Mutating a nanobody against bacterial cytochrome c

Target, bacterial cytochrome c: MQRRTRAMTRTSGFIRSAAVAAAGLWLVSSAAPTAHAQDAKQLYEKNCNSCHGPSGKGDGPASKILKPAPADFAVVFKGMADADIAKIIKEGGKAVGKSPTMPGYGSKLTDDQIKGIVEYAKGLPPK

Starting nanobody, numbered sequentially along its chain: DVQLQASGGGSVQAGGSLRLSCVASQNITDFNVYGWYRQVPGSQRERVALIINDHTYYAGSVEGRFTISRDNAKNSIYLQMNNLKPEDSAVYYCRAVNDDDYWGQGTQVTVSS

The two are predicted to dock like this:
């Protein structure tokens, strides 16, 4: 007897909706990637700001005493690949033939954190 | 106003050690840069050692012999000077930098041969 309530079995779209609701579990894990953007700003402020300044102009407090002056990102990032910038952050200025007062962060920061800092720092110059 | 008070200088034989201290009148975590400088009469002050955030930097002439450190609980910055040489004789000044630039009065170090 097809009880006509079988029409409710055609609401199997709700069952498919329940499968979509189960997929919602993976959507919760999607929120984790945005933490990298906030970590990058905080890591920049902690590690880079004292030299490069909040806008990457090389005008942080340490610029009063460093010779040569800290880099201005608007000048030095022209023509640099992200990987080259990441290498400087990871290995330090001395290792790449630049200022020995630019420290390497490879023992302190992960490659993902360094990548986040590169993206953050490249956004600081005008345009 | 911020005051930096340097002490710990004195006379020592070559090969000896001294430890300089610099006490700040405010919380030293308020500064981005800390340093020790030295001056021989008739010369400009020269950088000896720096702390920028958590990183230390040394003049080549003192690297491996001098150690700069910070003690936040004592509001103090130190310079441990080992294997001292006559050319290390100078007045030593501490420095702290944030938006402003502060210097200590200096403490004399004299190394005899």
């Amino acid at each position: 007897m097809q009880r006509r309530t079988r029409a409710m079995t055609r609401t199997s779209g709700f069952i498919r909706s329940a499968a979509v609701a189960a997929a919602g579990l993976w959507l919760v894990s999607s929120a984790a990637p945005t933490a990298h953007a906030q970590d990058a700003k905080q890591l920049y402020e902690k590690n880079c700001n004292s030299c490069h300044g909040p806008s990457g102009k090389g005008d942080g407090p340490a610029s009063k005493i460093l010779k040569p002056a800290p880099a201005d990102f608007a000048v030095v990032f022209k023509g640099m690949a992200d990987a080259d910038i990441a290498k400087i952050i990871k290995e330090g200025g001395k290792a790449v033939g630049k200022s020995p007062t630019m420290p390497g962060y490879g023992s302190k920061l992960t490659d993902d954190q360094i990548k986040g800092i590169v993206e953050y720092a490249k956004g600081l110059p005008p345009k | 106003d911020v005051q930096l008070q340097a002490s710990g200088g004195g006379s020592v034989q070559a090969g000896g050690s001294l430890r300089l201290s610099c006490v700040a009148s405010q919380n030293i975590t308020d500064f981005n840069v800390y340093g020790w400088y030295r001056q021989v009469p008739g010369s400009q002050r020269e950088r000896v050692a720096l702390i920028i955030n958590d990183h230390t930097y040394y003049a080549g002439s003192v690297e491996g012999r001098f150690t700069i450190s910070r003690d936040n609980a004592k509001n103090s910055i130190y310079l441990q000077m080992n294997n001292l040489k006559p050319e290390d004789s100078a007045v030593y000044y501490c420095r702290a930098v944030n938006d402003d630039d502060y210097w200590g009065q200096g403490t004399q170090v004299t190394v005899s041969s």

All structures and binding effects described here are computed predictions, not experimental observations.

1. The starting nanobody, the first template, receives Y57→R and N98→S. In CDR2, Y57 rests against target T101 and hydrogen-bonds to its backbone; in CDR3, the backbone of N98 bonds to target K64. As a result of these mutations, much predicted affinity is lost. No reliable binding pose emerges, so the loss cannot be traced to either mutation.

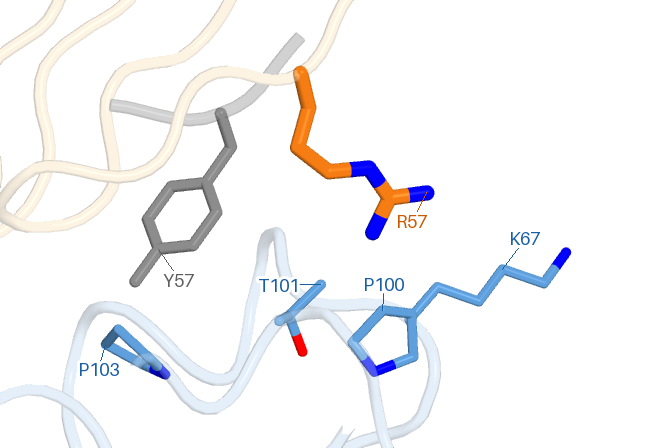
Y57→R near target K67, P100, T101 and P103, with the old side chain gray, the new one orange and target residues blue. Here and below, any dashes link polar atoms that lie close in one sampled model; the text counts only contacts that most of the models share.

2. D30→Y and F31→K alter CDR1 residues with no steady target contact, while V97→G removes a CDR3 side chain lying against target P61. The modelled interaction loses much strength against the template. The variant cannot be placed with confidence. Losing the valine contact is a plausible cause, though this step does not isolate it.

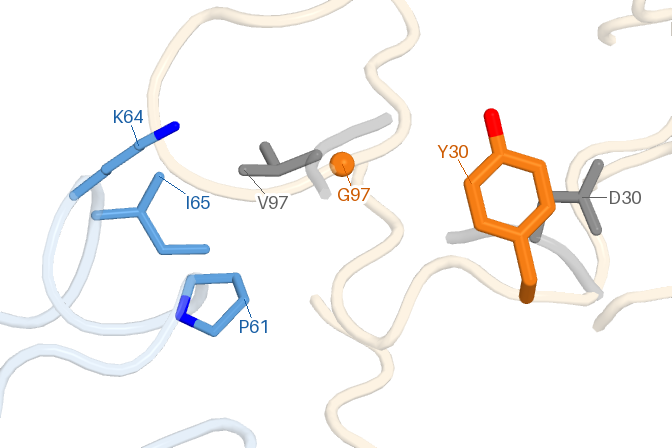
V97→G and D30→Y, with the variant laid onto the template's pose, beside target P61, K64 and I65.

3. The mutations are Y34→M, at a CDR1 position without steady target contact, and L50→F, at a CDR2 leucine touching target I65. The predicted hold is tighter, and the variant becomes the template. F50 reaches both I65 and L66, while M34 has no steady partner. Binder I52 also gains target C51, and binder V97 gains target K64. The broader ring probably covers this hydrophobic patch better, although methionine may contribute indirectly.

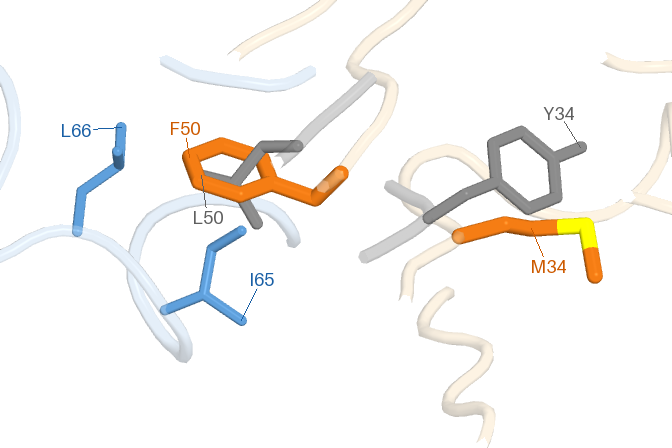
L50→F and Y34→M, shown with target I65 and L66.

4. V97→G is now made alone, at a valine that contacts target P61 and K64. Predicted affinity falls sharply. Glycine keeps neither contact, binder N32 leaves target S50 and P61, and binder F50 leaves target L66. Other contacts form, but framework R47 comes near the like charge of target K67. The valine appears to help seat the whole binder.

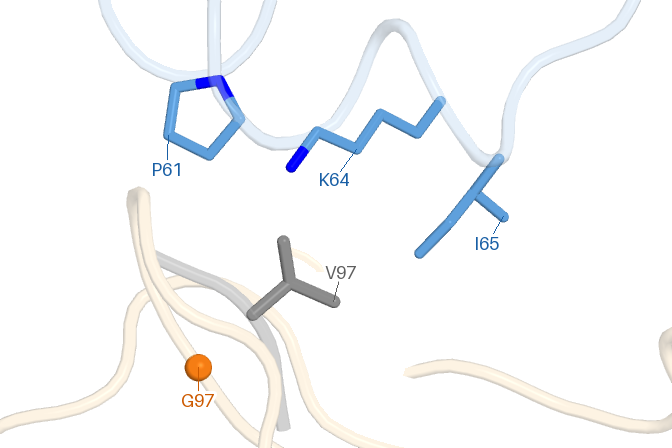
V97→G beside target P61, K64 and I65.

5. V33→I and I52→Y enlarge two nonpolar side chains: V33 in CDR1 touches target A62 and I65, and I52 in CDR2 touches target C51, A62 and L66. The computed interaction is far weaker than the template's. With no dependable pose, the cause is uncertain, but tyrosine may be too bulky for the space that I52 fills.

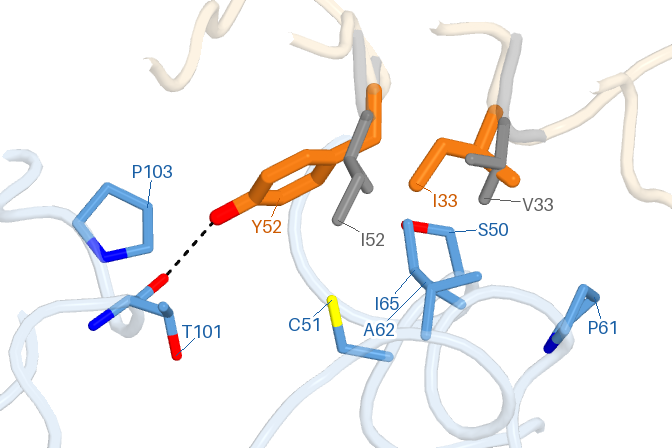
I52→Y and V33→I among target residues including C51, P61, A62 and I65.

6. T29→S and D30→S change CDR1 residues that lack steady target contacts, and N98→D changes the residue whose backbone bonds to target K64. The effect is a tighter predicted hold, and all three mutations pass into the template. D98 only grazes P61 and K64; binder V33 gains target P61, while binder N32 loses its bond to target S50 and its packing against P61. These contacts do not explain the gain, though attraction between aspartate and the nearby lysine might help.

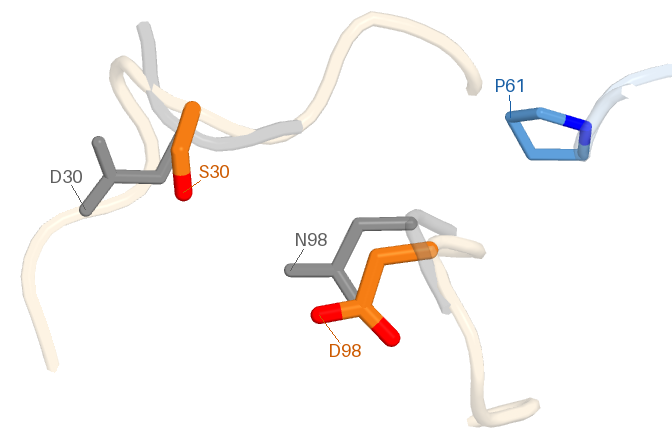
N98→D and D30→S, shown with target P61.

7. F50→W and D98→W put tryptophan in place of the ring covering target I65 and L66 and the aspartate skimming target P61 and K64. A large loss of predicted affinity results. W50 retains only I65, which binder I52 now also touches, and W98 scarcely meets P61. The larger rings bring little contact of their own, suggesting that shape matters more here than hydrophobic bulk.

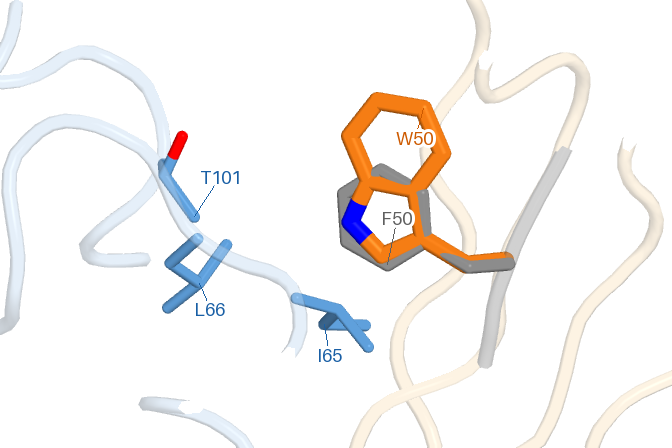
F50→W beside target I65, L66 and T101.

8. H55→W replaces a CDR2 histidine resting on target P103, and V97→K replaces the valine against target P61 and K64. The variant's modelled interaction is much weaker than the template's. W55 spreads over target P103, G104, Y105 and K108 and hydrogen-bonds to Y105. However, K97 merely brushes P61, and binder D99 loses its backbone bond to K64. A lysine may be poorly suited beside the target's own lysine, outweighing any benefit from tryptophan.

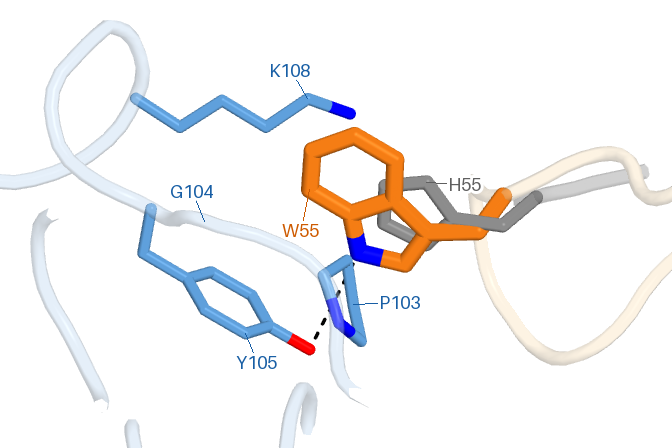
H55→W with target P103, G104, Y105 and K108.

9. The single mutation F31→I alters a CDR1 residue with no lasting target contact. The binder is predicted to hold more tightly, and this variant becomes the template. I31 has no steady partner either, so the contacts leave the gain unexplained. An effect on the shape of the loop is possible.

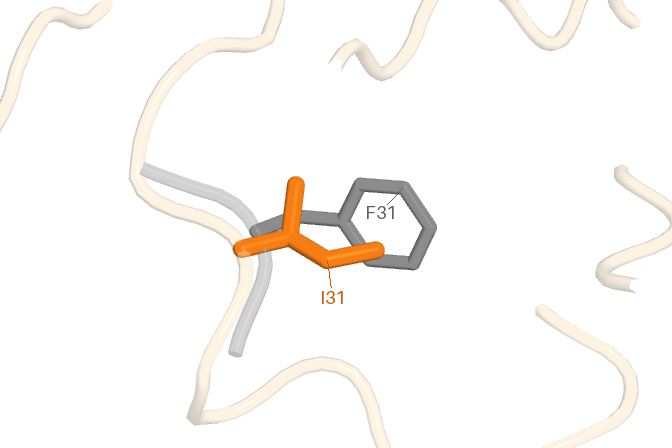
F31→I, with no target residue close enough to be drawn.

10. D54→H and D101→R remove two acidic binder residues: D54 in CDR2 lightly touches target K108, and D101 in CDR3 lies against target K64. Predicted affinity drops steeply. Neither replacement makes steady contact, and binder V33, V97 and D99 lose contacts with target I65, P61 and K64, respectively. Binder R47 also approaches target K67. A more positive binder probably suits this lysine-rich surface poorly.

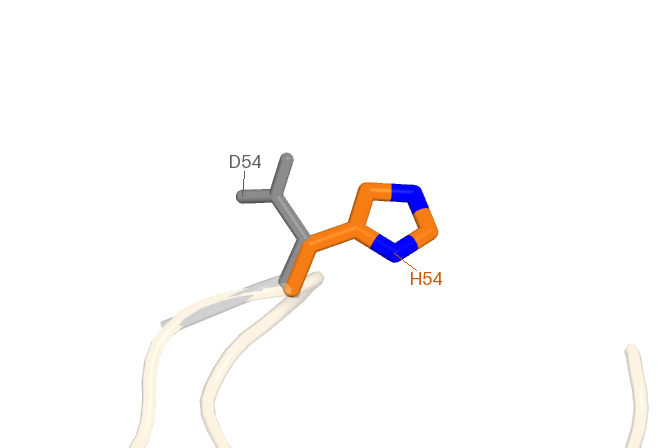
D54→H, with the template laid onto the new pose and no target residue near enough to be drawn.

11. V33→L, H55→V and V97→I are made together. On the target, V33 touches P61, A62 and I65, H55 touches P103, and V97 touches P61 and K64. The computed interaction loses a great deal of strength. V55 keeps P103, but L33 loses P61, I97 only skims K64 and I65, and the backbone bond from binder D99 to K64 disappears. The two valine sites may leave little room for larger side chains.

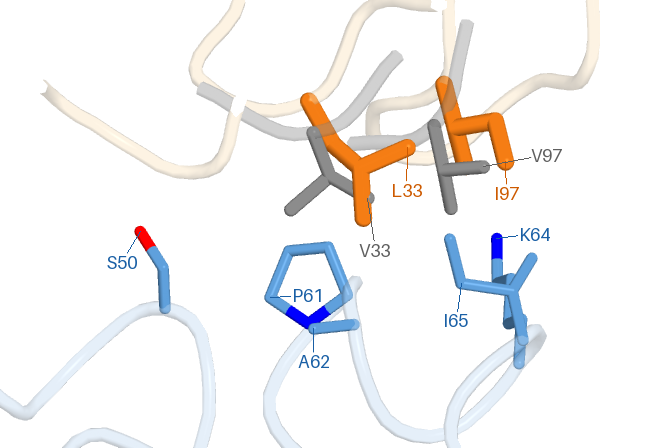
V33→L and V97→I near target S50, P61, A62, K64 and I65.

12. The mutations are N32→P, at a residue in marginal contact with target S50, and I52→V, at the isoleucine against target C51, A62 and L66. The predicted hold is looser. P32 meets target P61, but V52 keeps only A62, and binder N53 loses its bond to the backbone of target N47. Valine seems too short to span the patch, although proline may also distort CDR1.

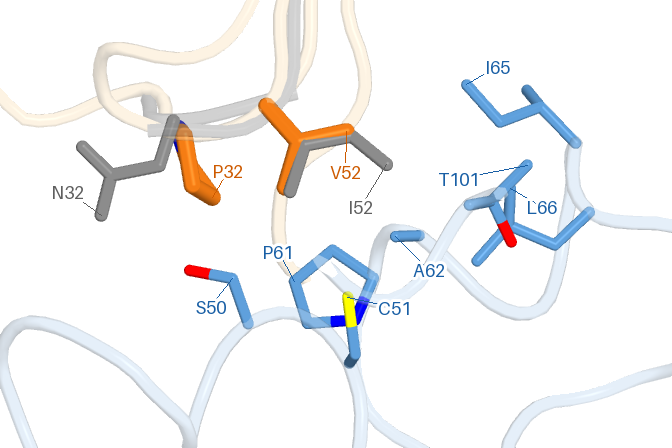
I52→V and N32→P among target residues including S50, C51, P61, A62 and L66.

13. V33→I changes the valine against target P61, A62 and I65, and Y57→H changes the tyrosine that packs against and bonds to target T101. As a result, predicted affinity is lost. I33 keeps the same partners and binder D98 gains a backbone bond to target K64, but H57 touches T101 without the hydrogen bond. Loss of the tyrosine hydroxyl is the likelier cause, though it is not tested alone.

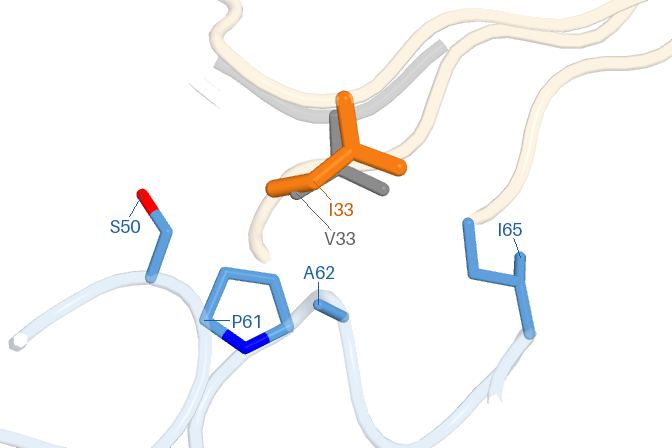
V33→I beside target S50, P61, A62 and I65.

14. M34→Y and F50→L restore two starting residues, alongside D101→S. M34 has no steady partner, F50 touches target I65, L66 and T101, and binder D101 touches target K64. The modelled interaction loses strength against the template. L50 reaches only I65, Y34 and S101 make no steady contact, and binder N53 loses its bond to the backbone of target K46. This agrees with step 3, but the serine may share responsibility.

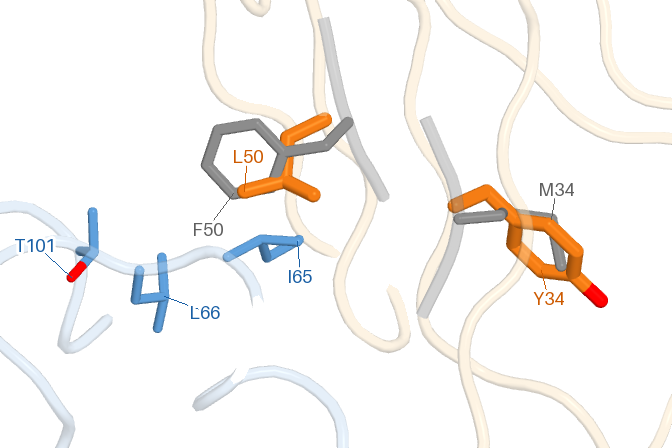
F50→L and M34→Y, shown with target I65, L66 and T101.

15. N53→G is paired with D101→S. In CDR2, N53 hydrogen-bonds to target S50 and the backbones of K46 and N47, while binder D101 meets target K64. The effect is a far looser predicted hold. Neither new residue engages the target steadily. Because D101→S also appears in the milder loss of step 14, the asparagine's hydrogen bonds probably account for much of this one.

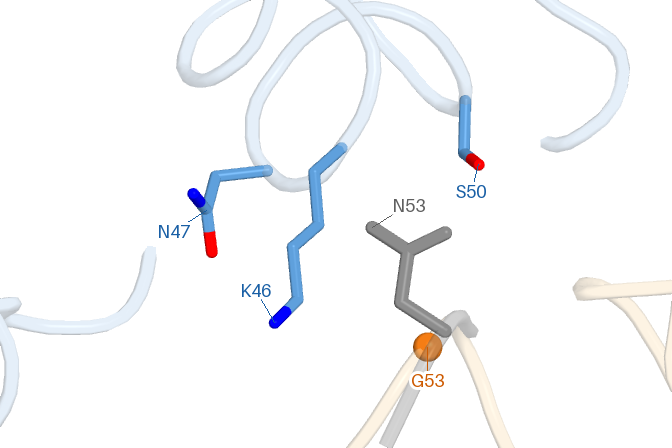
N53→G beside target K46, N47 and S50.

16. Y57→W, R95→T and D98→N are combined. Y57 bonds to target T101, R95 in CDR3 bonds to the backbone of target K64 and lies along I65, and D98 grazes target P61 and K64. Much predicted affinity is lost. W57 touches T101 without bonding, T95 has no steady contact, and N98 stays marginal. Binder F50 and I52 lose target L66 and C51, respectively. New contacts, including a salt bridge from binder D101 to K64, apparently cannot offset the lost bonds and packing.

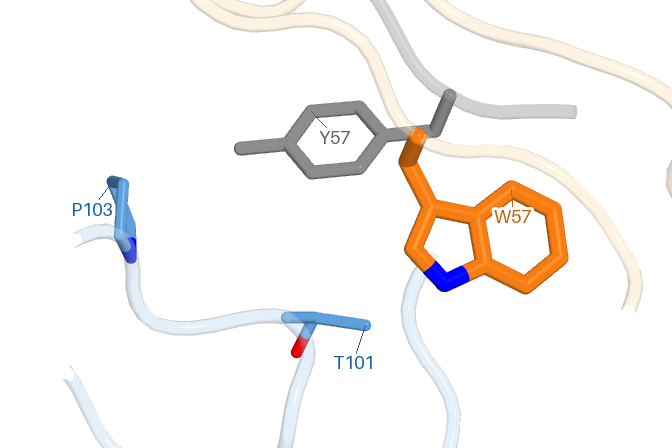
Y57→W beside target T101 and P103.

The best design is the template from step 9, carrying T29→S, D30→S, F31→I, Y34→M, L50→F and N98→D. It is predicted to bind far better than the starting nanobody, with a confidently modelled interface.

Its sequence: DVQLQASGGGSVQAGGSLRLSCVASQNISSINVMGWYRQVPGSQRERVAFIINDHTYYAGSVEGRFTISRDNAKNSIYLQMNNLKPEDSAVYYCRAVDDDDYWGQGTQVTVSS

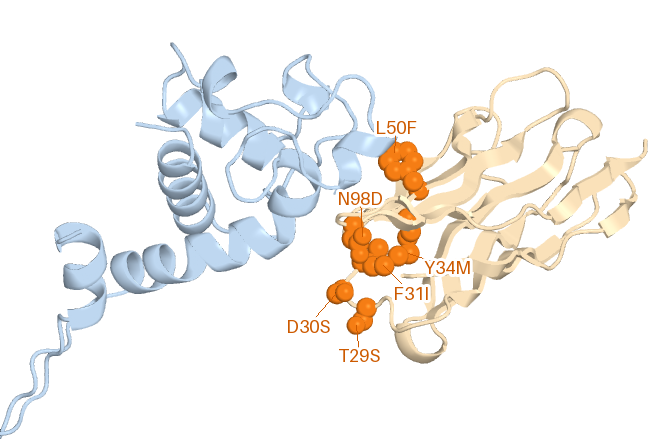
The whole final complex, with the target pale blue, the binder pale orange and side chains that differ from the start as orange spheres.

The predictions favor a closely fitted nonpolar surface over the target's stretch from P61 to L66. Binder positions 33 and 97 suit compact valines beside P61, position 50 suits a phenylalanine spanning I65 and L66, and position 52 suits an isoleucine reaching target C51, A62 and L66. Of these, only position 97 is tested alone, so the other preferences are inferred from combined mutations.

Around this core, the models favor hydrogen bonds to the target's backbone: from binder N53 to K46 and N47, from Y57 to T101, and from R95 to K64. Framework R47 also bonds to the backbone of target I65, binder H55 rests on target P103, and binder D99 and D101 meet target K64. Away from the interface, isoleucine is preferred to phenylalanine at binder position 31.

The predictions argue against glycine at binder position 97 and probably 53, against further enlarging the core side chains, and against adding positive charge near the target's lysines. They also disfavor variants that gain contacts at the edge while giving up central packing or hydrogen bonds.